Researcher: The target is a eukaryotic cyclin-dependent kinases regulatory subunit: MSSDQIKYSEKYFDSYFEYRHVILPVDIAKLVPRNRLLSEPEWRNLGIEQSKGWIHYCIHKPEPHILLFRRKR

The starting binder is an antibody Fv, numbered sequentially along each chain: VH: QVQLVQSGAEVKKPGASVKVSCKASGYTFTDSFINWMRQAPGQGLEWMGWIDPEDGDATYADKFQGRVTFTLDTSISTAYMELSRLRSDDTAVYYCARTSRTISALKYWGQGTLVTVSS VL: DVVMTQSPLSLPVTLGQPASISCRSSQSREDPFSSLNLHWYLQKPGQSPQLLIYLVSKRLSGVPDRFSGSGSGTDFTLKISRVEAEDVGVYYCMQRLGYTRTFGQGTKLEIK

Predicted complex (target, then binder):
């Protein structure tokens, strides 16, 4: 069901980092704290599947169901 | 119609290595981790680790660290598991399974590959 | 290391009667995210495991509604309201914590 799906953006880049944002379904998004960044175990436990080294680096307050990740290139 | 098709049964002697393949179809191969499990005869399931086909990053369960290697050939959408220095207690059915990035569970499983280790 | 403990390990059941399988995680942290990643699988004789219940209580499409999952913290339960012949097999719970996945020992359900 598409409403149960975690969606992953294409990667985008600057000189130092690669970036990806992850769009959470409503059920999971309700569990995300609005005021702090998630640790790697925490976002993995939400069901997000990506390689080691990705960091939840910024909170996108207008759309809190979208988690912003980056990893060193 | 997601499908994982594994290589056929193998008979090996102690001390040898085995390499099991897992060919994926019906989805974009780099979108999902491939997990490996095994099941000894009459026993339960045991997780061996995962590999991310996007970049080849792998994690191994502690029990298998140093003896197992996961590799990929993305050109043919295939993952491999190689287990070295085989012992008789490595006799098991080996499974690949795909997580779905949409469902955090192992939804799609290969048919299994029996590896028999005997002198 | 997380250990998942299932009970019972052998479960003979009369057709049409209820069955209940418990799964306990050795993970003691009160992390609401970790208690969500509990899943149930059925391995029918001669087959690969198949997903039944994900995220504690969500039935996979096509799974009959006589299967239900519940639990929180470290204690989880799979219930079958009326056992049918096609339900025979070994049931596994599995918890994902961070990088790793840990299966319970399995519960063999048989018709007696």
């Amino acid at each position: 069901m598409s409403s149960d799906q975690i969606k992953y953006s294409e990667k985008y880049f600057d000189s130092y980092f690669e970036y990806r944002h992850v769009i959470l379904p409503v059920d999971i998004a309700k569990l995300v704290p609005r005021n702090r960044l998630l640790s790697e175990p925490e976002w993995r436990n939400l069901g997000i599947e990506q390689s080691k080294g990705w960091i939840h680096y910024c909170i996108h307050k207008p759309e809190p169901h979208i988690l912003l990740f980056r990893r060193k290139r | 119609q997601v499908q994982l098709v594994q290589s056929g049964a193998e008979v090996k002697k102690p001390g040898a290595s085995v390499k099991v393949s897992c060919k994926a179809s019906g989805y974009t191969f780099t979108d999902s981790f491939i997990n490996w499990m095994r099941q000894a005869p009459g026993q339960g399931l045991e997780w061996m680790g995962w590999i991310d086909p996007e970049d080849g990053d792998a994690t191994y369960a502690d029990k298998f660290q140093g003896r197992v290697t996961f590799t990929l050939d993305t050109s043919i959408s295939t993952a491999y598991m190689e287990l070295s220095r085989l012992r008789s207690d490595d006799t098991a059915v080996y499974y690949c399974a795909r997580t779905s990035r949409t469902i955090s569970a192992l939804k799609y499983w290969g048919q299994g590959t029996l590896v028999t280790v005997s002198s | 290391d997380v250990v998942m403990t299932q009970s019972p390990l052998s479960l003979p059941v009369t057709l049409g009667q209820p069955a209940s399988i418990s799964c306990r995680s050795s993970q003691s942290r009160e992390d609401p995210f970790s208690s969500l990643n509990l899943h149930w699988y059925l391995q029918k004789p001669g087959q690969s495991p198949q997903l039944l219940i994900y995220l504690v209580s969500k039935r996979l499409s096509g799974v009959p509604d006589r299967f239900s999952g519940s639990g929180s913290g470290t204690d989880f339960t799979l219930k079958i309201s009326r056992v049918e012949a096609e339900d025979v097999g070994v049931y596994y719970c599995m918890q994902r914590l961070g990088y790793t996945r840990t299966f319970g020992q399995g519960t063999k359900l048989e018709i007696k």

Where do they meet?

Modeller: The site centres on target residues R44 to K52. Acidic heavy-chain CDR-H2 faces target R20, S51, K52 and R71, while light-chain loops cover the helix from target E40 to L46. All structures and binding effects here are computed estimates, untested by experiment.

Researcher: What happens with light-chain G98L and Y99K?

Modeller: This mutant is predicted to bind worse. In CDR-L3, leucine keeps the backbone hydrogen bond to target N45 and reaches P41. Lysine, however, loses tyrosine's contacts with target E40 and K52 and puts positive charge beside R44. Repulsion may contribute, though the swaps aren't separated.

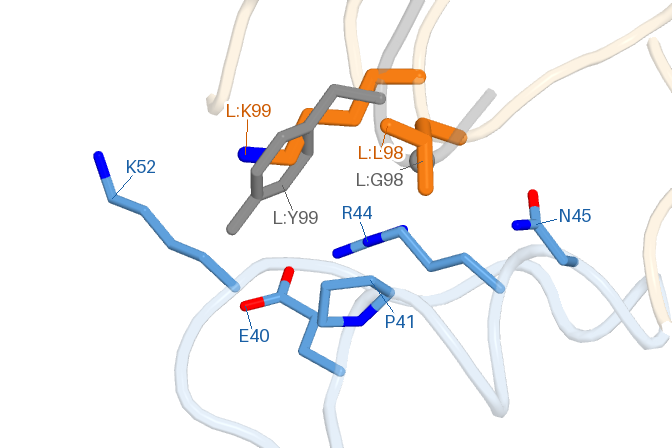
Light-chain G98L and Y99K near target E40, P41 and R44, with old side chains gray, new ones orange and target residues blue. Dashes in these pictures mark polar contacts in a single prediction; the description keeps to bonds found in a majority of the models.

Researcher: And heavy-chain E54W with light-chain Y54K?

Modeller: Predicted binding is far worse. In the starting baseline, the CDR-H2 glutamate forms a salt bridge with target R20, and the framework tyrosine hydrogen-bonds to target D4. The mutant cannot be placed reliably, so its contacts are unknown.

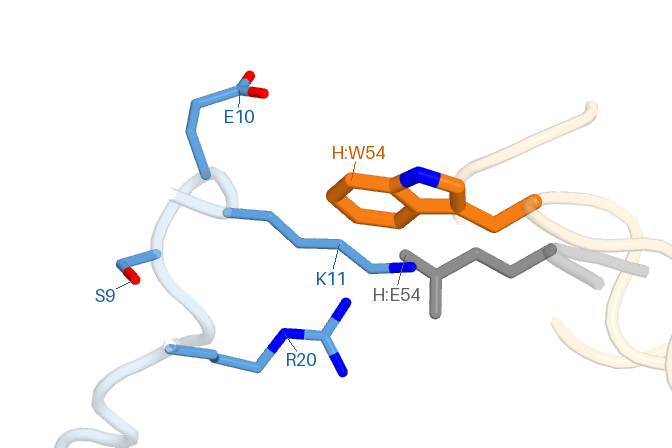
Heavy-chain E54W near target K11 and R20.

Researcher: What about heavy-chain F33R with light-chain D31E?

Modeller: That pair is predicted to bind worse. The CDR-H1 arginine gains a salt bridge to target E49 but gives up phenylalanine's contact with Q50, and heavy-chain D57 loses its bridge to target K52. Those losses may outweigh the gain. Light-chain position 31 only grazes target N45 either way.

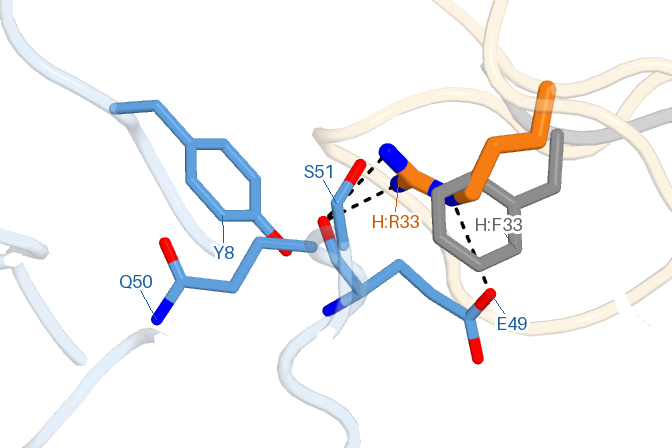
Heavy-chain F33R near target E49 and Q50.

Researcher: How does light-chain S35I fare?

Modeller: Predicted binding is essentially unchanged. Neither serine nor isoleucine at this CDR-L1 position makes lasting contact with the target, and the starting design remains the baseline.

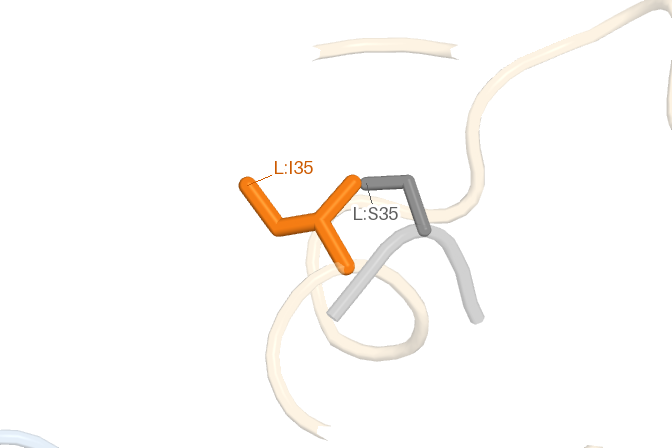
Light-chain S35I, with no target residue close enough to draw.

Researcher: Suppose light-chain S35I comes with G98I.

Modeller: The mutant is predicted to bind better and becomes the baseline. Light-chain I98 trades glycine's backbone hydrogen bond for packing against target P41, R44 and N45, while light-chain I35 now meets target L31 and L46. Since S35I alone changes little, G98I appears to make the difference, possibly by helping both hydrophobic side chains settle against the helical surface.

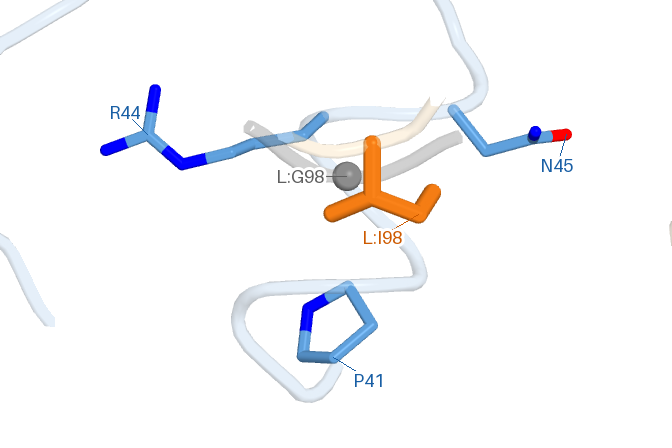
Light-chain G98I near target P41, R44 and N45.

Researcher: What do light-chain I35R and R96T do?

Modeller: They are predicted to make binding far worse, leaving no dependable model of the complex. The swaps put a charge where isoleucine meets target L31 and L46, and remove the CDR-L3 arginine that hydrogen-bonds to the backbone of target R44. Either could be responsible.

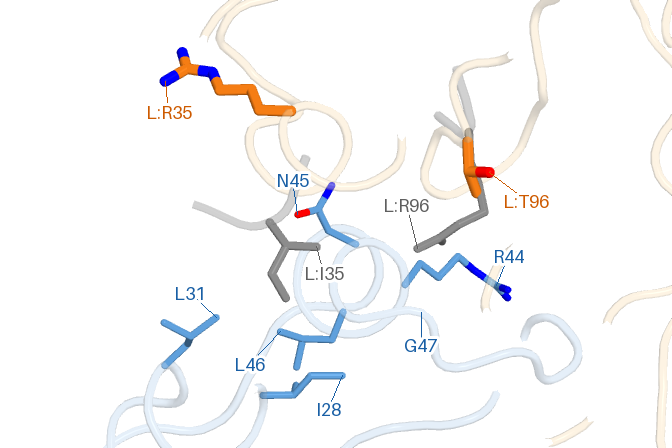
Light-chain I35R and R96T, overlaid on the earlier pose, near target L31, R44 and L46.

Researcher: And heavy-chain S100D?

Modeller: It is predicted to bind better, so the swap joins the baseline. Neither residue at this CDR-H3 position consistently touches the target. Elsewhere, heavy-chain E54 reaches target K11 and light-chain R96 engages target G47 and I48, while light-chain I35 and I98 lose some packing. The effect may be indirect; the contacts don't establish a cause.

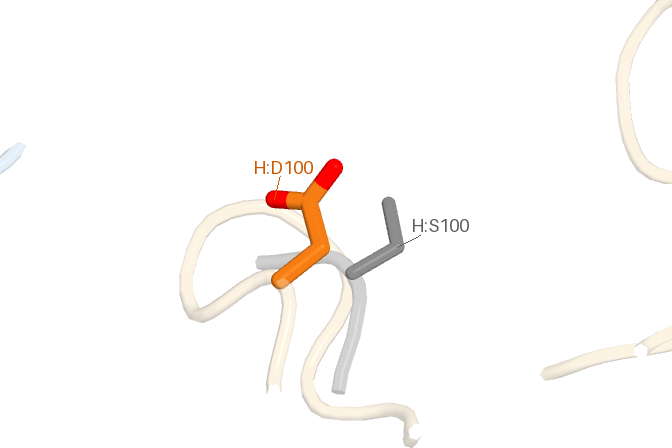
Heavy-chain S100D, with no target residue within drawing range.

Researcher: How about heavy-chain D52E with S104H?

Modeller: Far worse binding is predicted. Histidine keeps serine's contacts with target G47 and adds a hydrogen bond to E49. But glutamate loses aspartate's hydrogen bonds to target S51, and heavy-chain A58 and T59 lose theirs to target K52. The longer acid may unsettle a closely fitted CDR-H2.

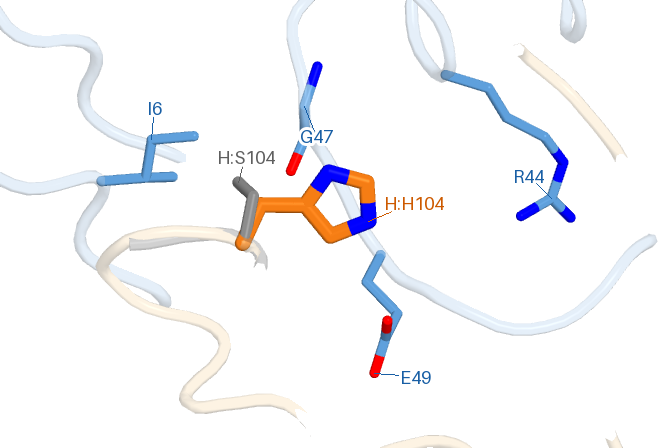
Heavy-chain S104H near target G47 and E49.

Researcher: What comes of heavy-chain A58T with light-chain N37L?

Modeller: This mutant is predicted to bind better, and both swaps carry forward. Threonine keeps alanine's backbone hydrogen bond to target K52. In CDR-L1, leucine replaces a hydrogen bond to the backbone of target N45 with packing against N45 and G47. Light-chain R96 also gains a bond to target G47's backbone, though it sits near positive R44. The visible changes suggest a snugger light-chain fit, but neither swap is isolated.

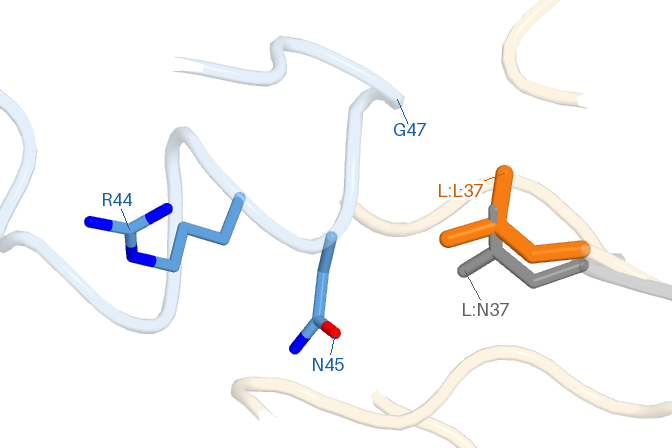
Light-chain N37L near target N45 and G47.

Researcher: And heavy-chain R101Y with light-chain F33L?

Modeller: Together they are predicted to bind far worse. Tyrosine still lies against target Y8 and removes a like charge near R20, but the backbone hydrogen bond to Y8 disappears. Leucine keeps phenylalanine's contact with target P33 and adds E42, while light-chain L37 loses target N45. These modest shifts don't fully explain so large a drop.

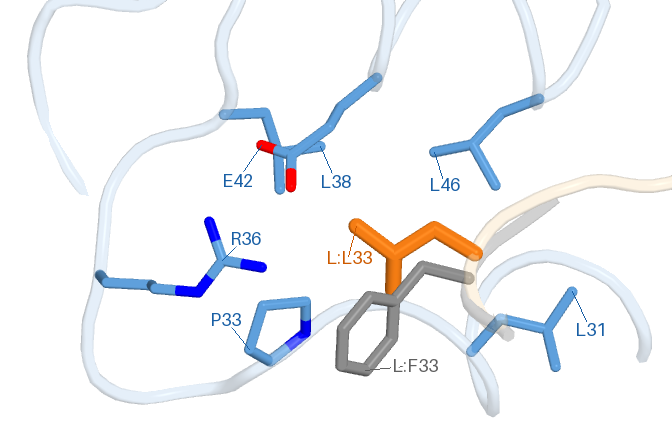
Light-chain F33L near target P33 and E42.

Researcher: What does light-chain L37D do?

Modeller: It is predicted to bind worse. Leucine's packing against target N45 and G47 vanishes, and aspartate makes no stable contact in return. A short, charged side chain probably prefers water to this patch.

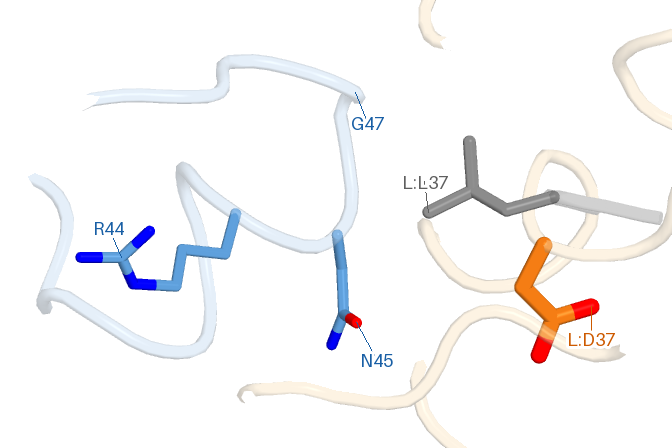
Light-chain L37D near target N45 and G47.

Researcher: How do heavy-chain D55L and T99R fare?

Modeller: The prediction is far worse binding. Where threonine simply rests against target E49, arginine adds a salt bridge and a bond to its backbone. Leucine touches target S51 and K52 but cannot make aspartate's polar links to S51 and R71. Heavy-chain E54 takes those over, leaving target K11 and R20. Disturbing this acidic network may cost more than the new bridge supplies.

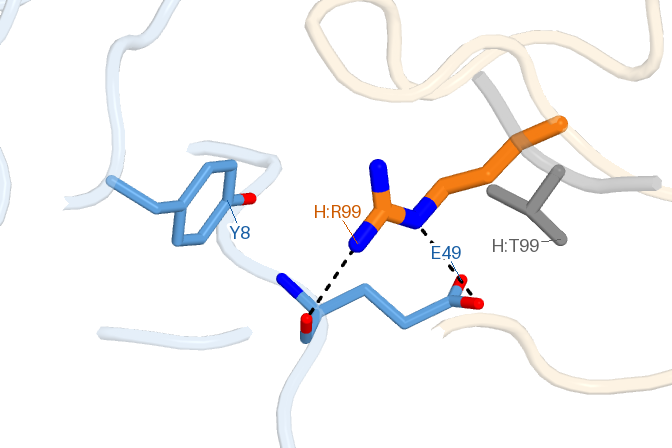
Heavy-chain T99R near target Y8 and E49.

Researcher: What about heavy-chain D57K with R101L?

Modeller: That mutant is predicted to bind worse. Lysine loses aspartate's hold on target S51 and K52, plausibly because K52 repels it. Leucine touches target Y8 and E49 but lacks the backbone bond to Y8. Heavy-chain E54 again moves from target R20 to R71. Either swap could carry the cost.

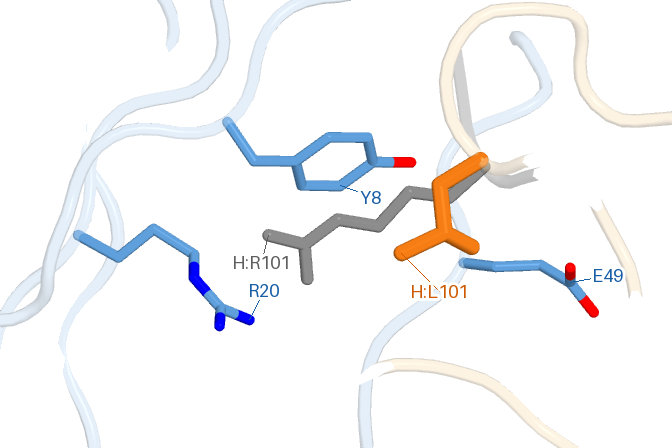
Heavy-chain R101L near target Y8, R20 and E49.

Researcher: And light-chain Y99N?

Modeller: It is predicted to bind about as well, so the baseline stays. Asparagine gives up tyrosine's contacts with target E40 and K52 but hydrogen-bonds to R44. The ring seems dispensable when a neutral polar group compensates.

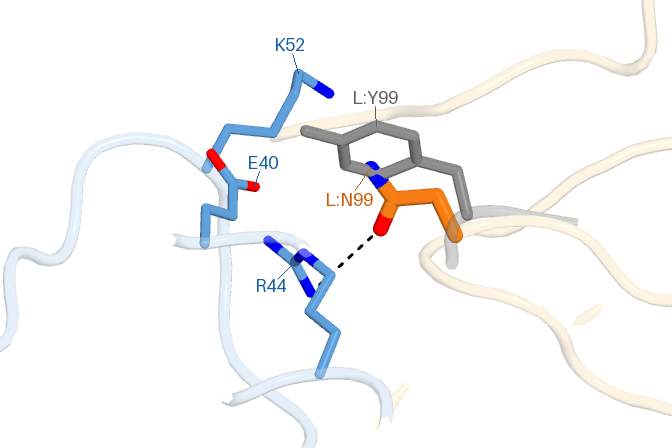
Light-chain Y99N near target E40, R44 and K52.

Researcher: What happens with heavy-chain T102R and light-chain S34H?

Modeller: Predicted binding hardly moves, and neither swap is kept. Like threonine, arginine touches target Q5 and pairs backbone to backbone with I6, which may explain the tolerance. Light-chain S34 only brushes target L31 and N45, so little is lost when histidine makes no regular contact.

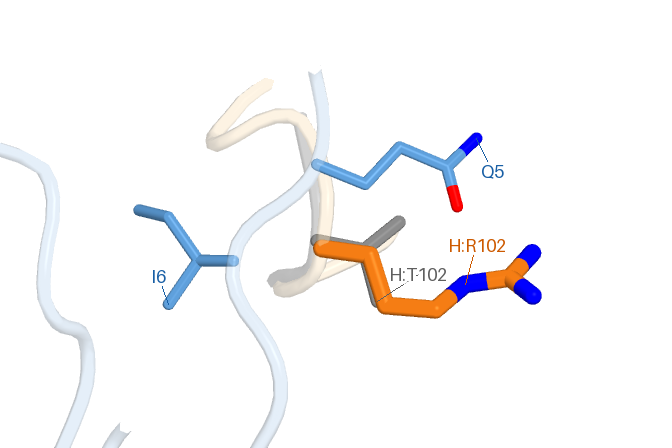
Heavy-chain T102R near target Q5 and I6.

Researcher: Which design is best overall?

Modeller: The baseline carrying heavy-chain A58T and S100D with light-chain S35I, N37L and G98I. It is predicted to bind far better than the start, with a confidently modelled interface: VH: QVQLVQSGAEVKKPGASVKVSCKASGYTFTDSFINWMRQAPGQGLEWMGWIDPEDGDTTYADKFQGRVTFTLDTSISTAYMELSRLRSDDTAVYYCARTDRTISALKYWGQGTLVTVSS VL: DVVMTQSPLSLPVTLGQPASISCRSSQSREDPFSILLLHWYLQKPGQSPQLLIYLVSKRLSGVPDRFSGSGSGTDFTLKISRVEAEDVGVYYCMQRLIYTRTFGQGTKLEIK

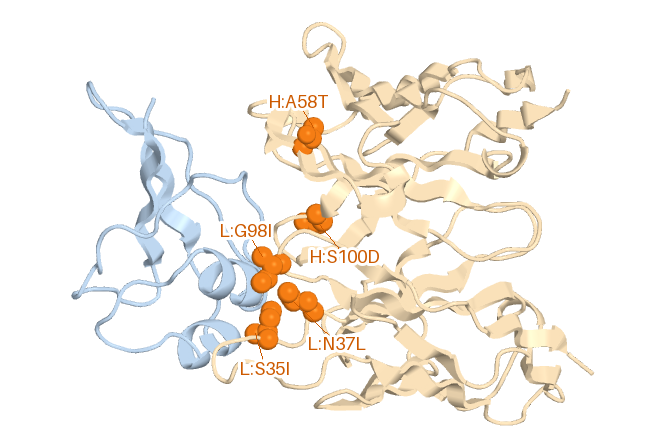
The final complex, with the target pale blue, the binder pale orange and changed side chains as orange spheres.

Researcher: So what does this target want from a binder?

Modeller: The predictions favor an acidic CDR-H2, with heavy-chain D52, E54, D55 and D57 facing target S51, R20, R71 and K52. They also favor aliphatic side chains at light-chain 35, 37 and 98, around target P41 to G47, and aspartate at heavy-chain 100 despite its lack of direct contact. Light-chain 99 accepts tyrosine or asparagine.

The best model retains light-chain R96 and R101 beside target E49, heavy-chain R101 against target Y8, light-chain Y54 by target D4, and F33 in both chains, though their individual contributions are unresolved.

The predictions argue against aspartate at light-chain 37. Less certainly, because the swaps come in pairs, they discourage lengthening or removing the CDR-H2 acids, placing positive charge at light-chain 35 or 99, and adding bonds to target E49 at the expense of the network around S51 and K52.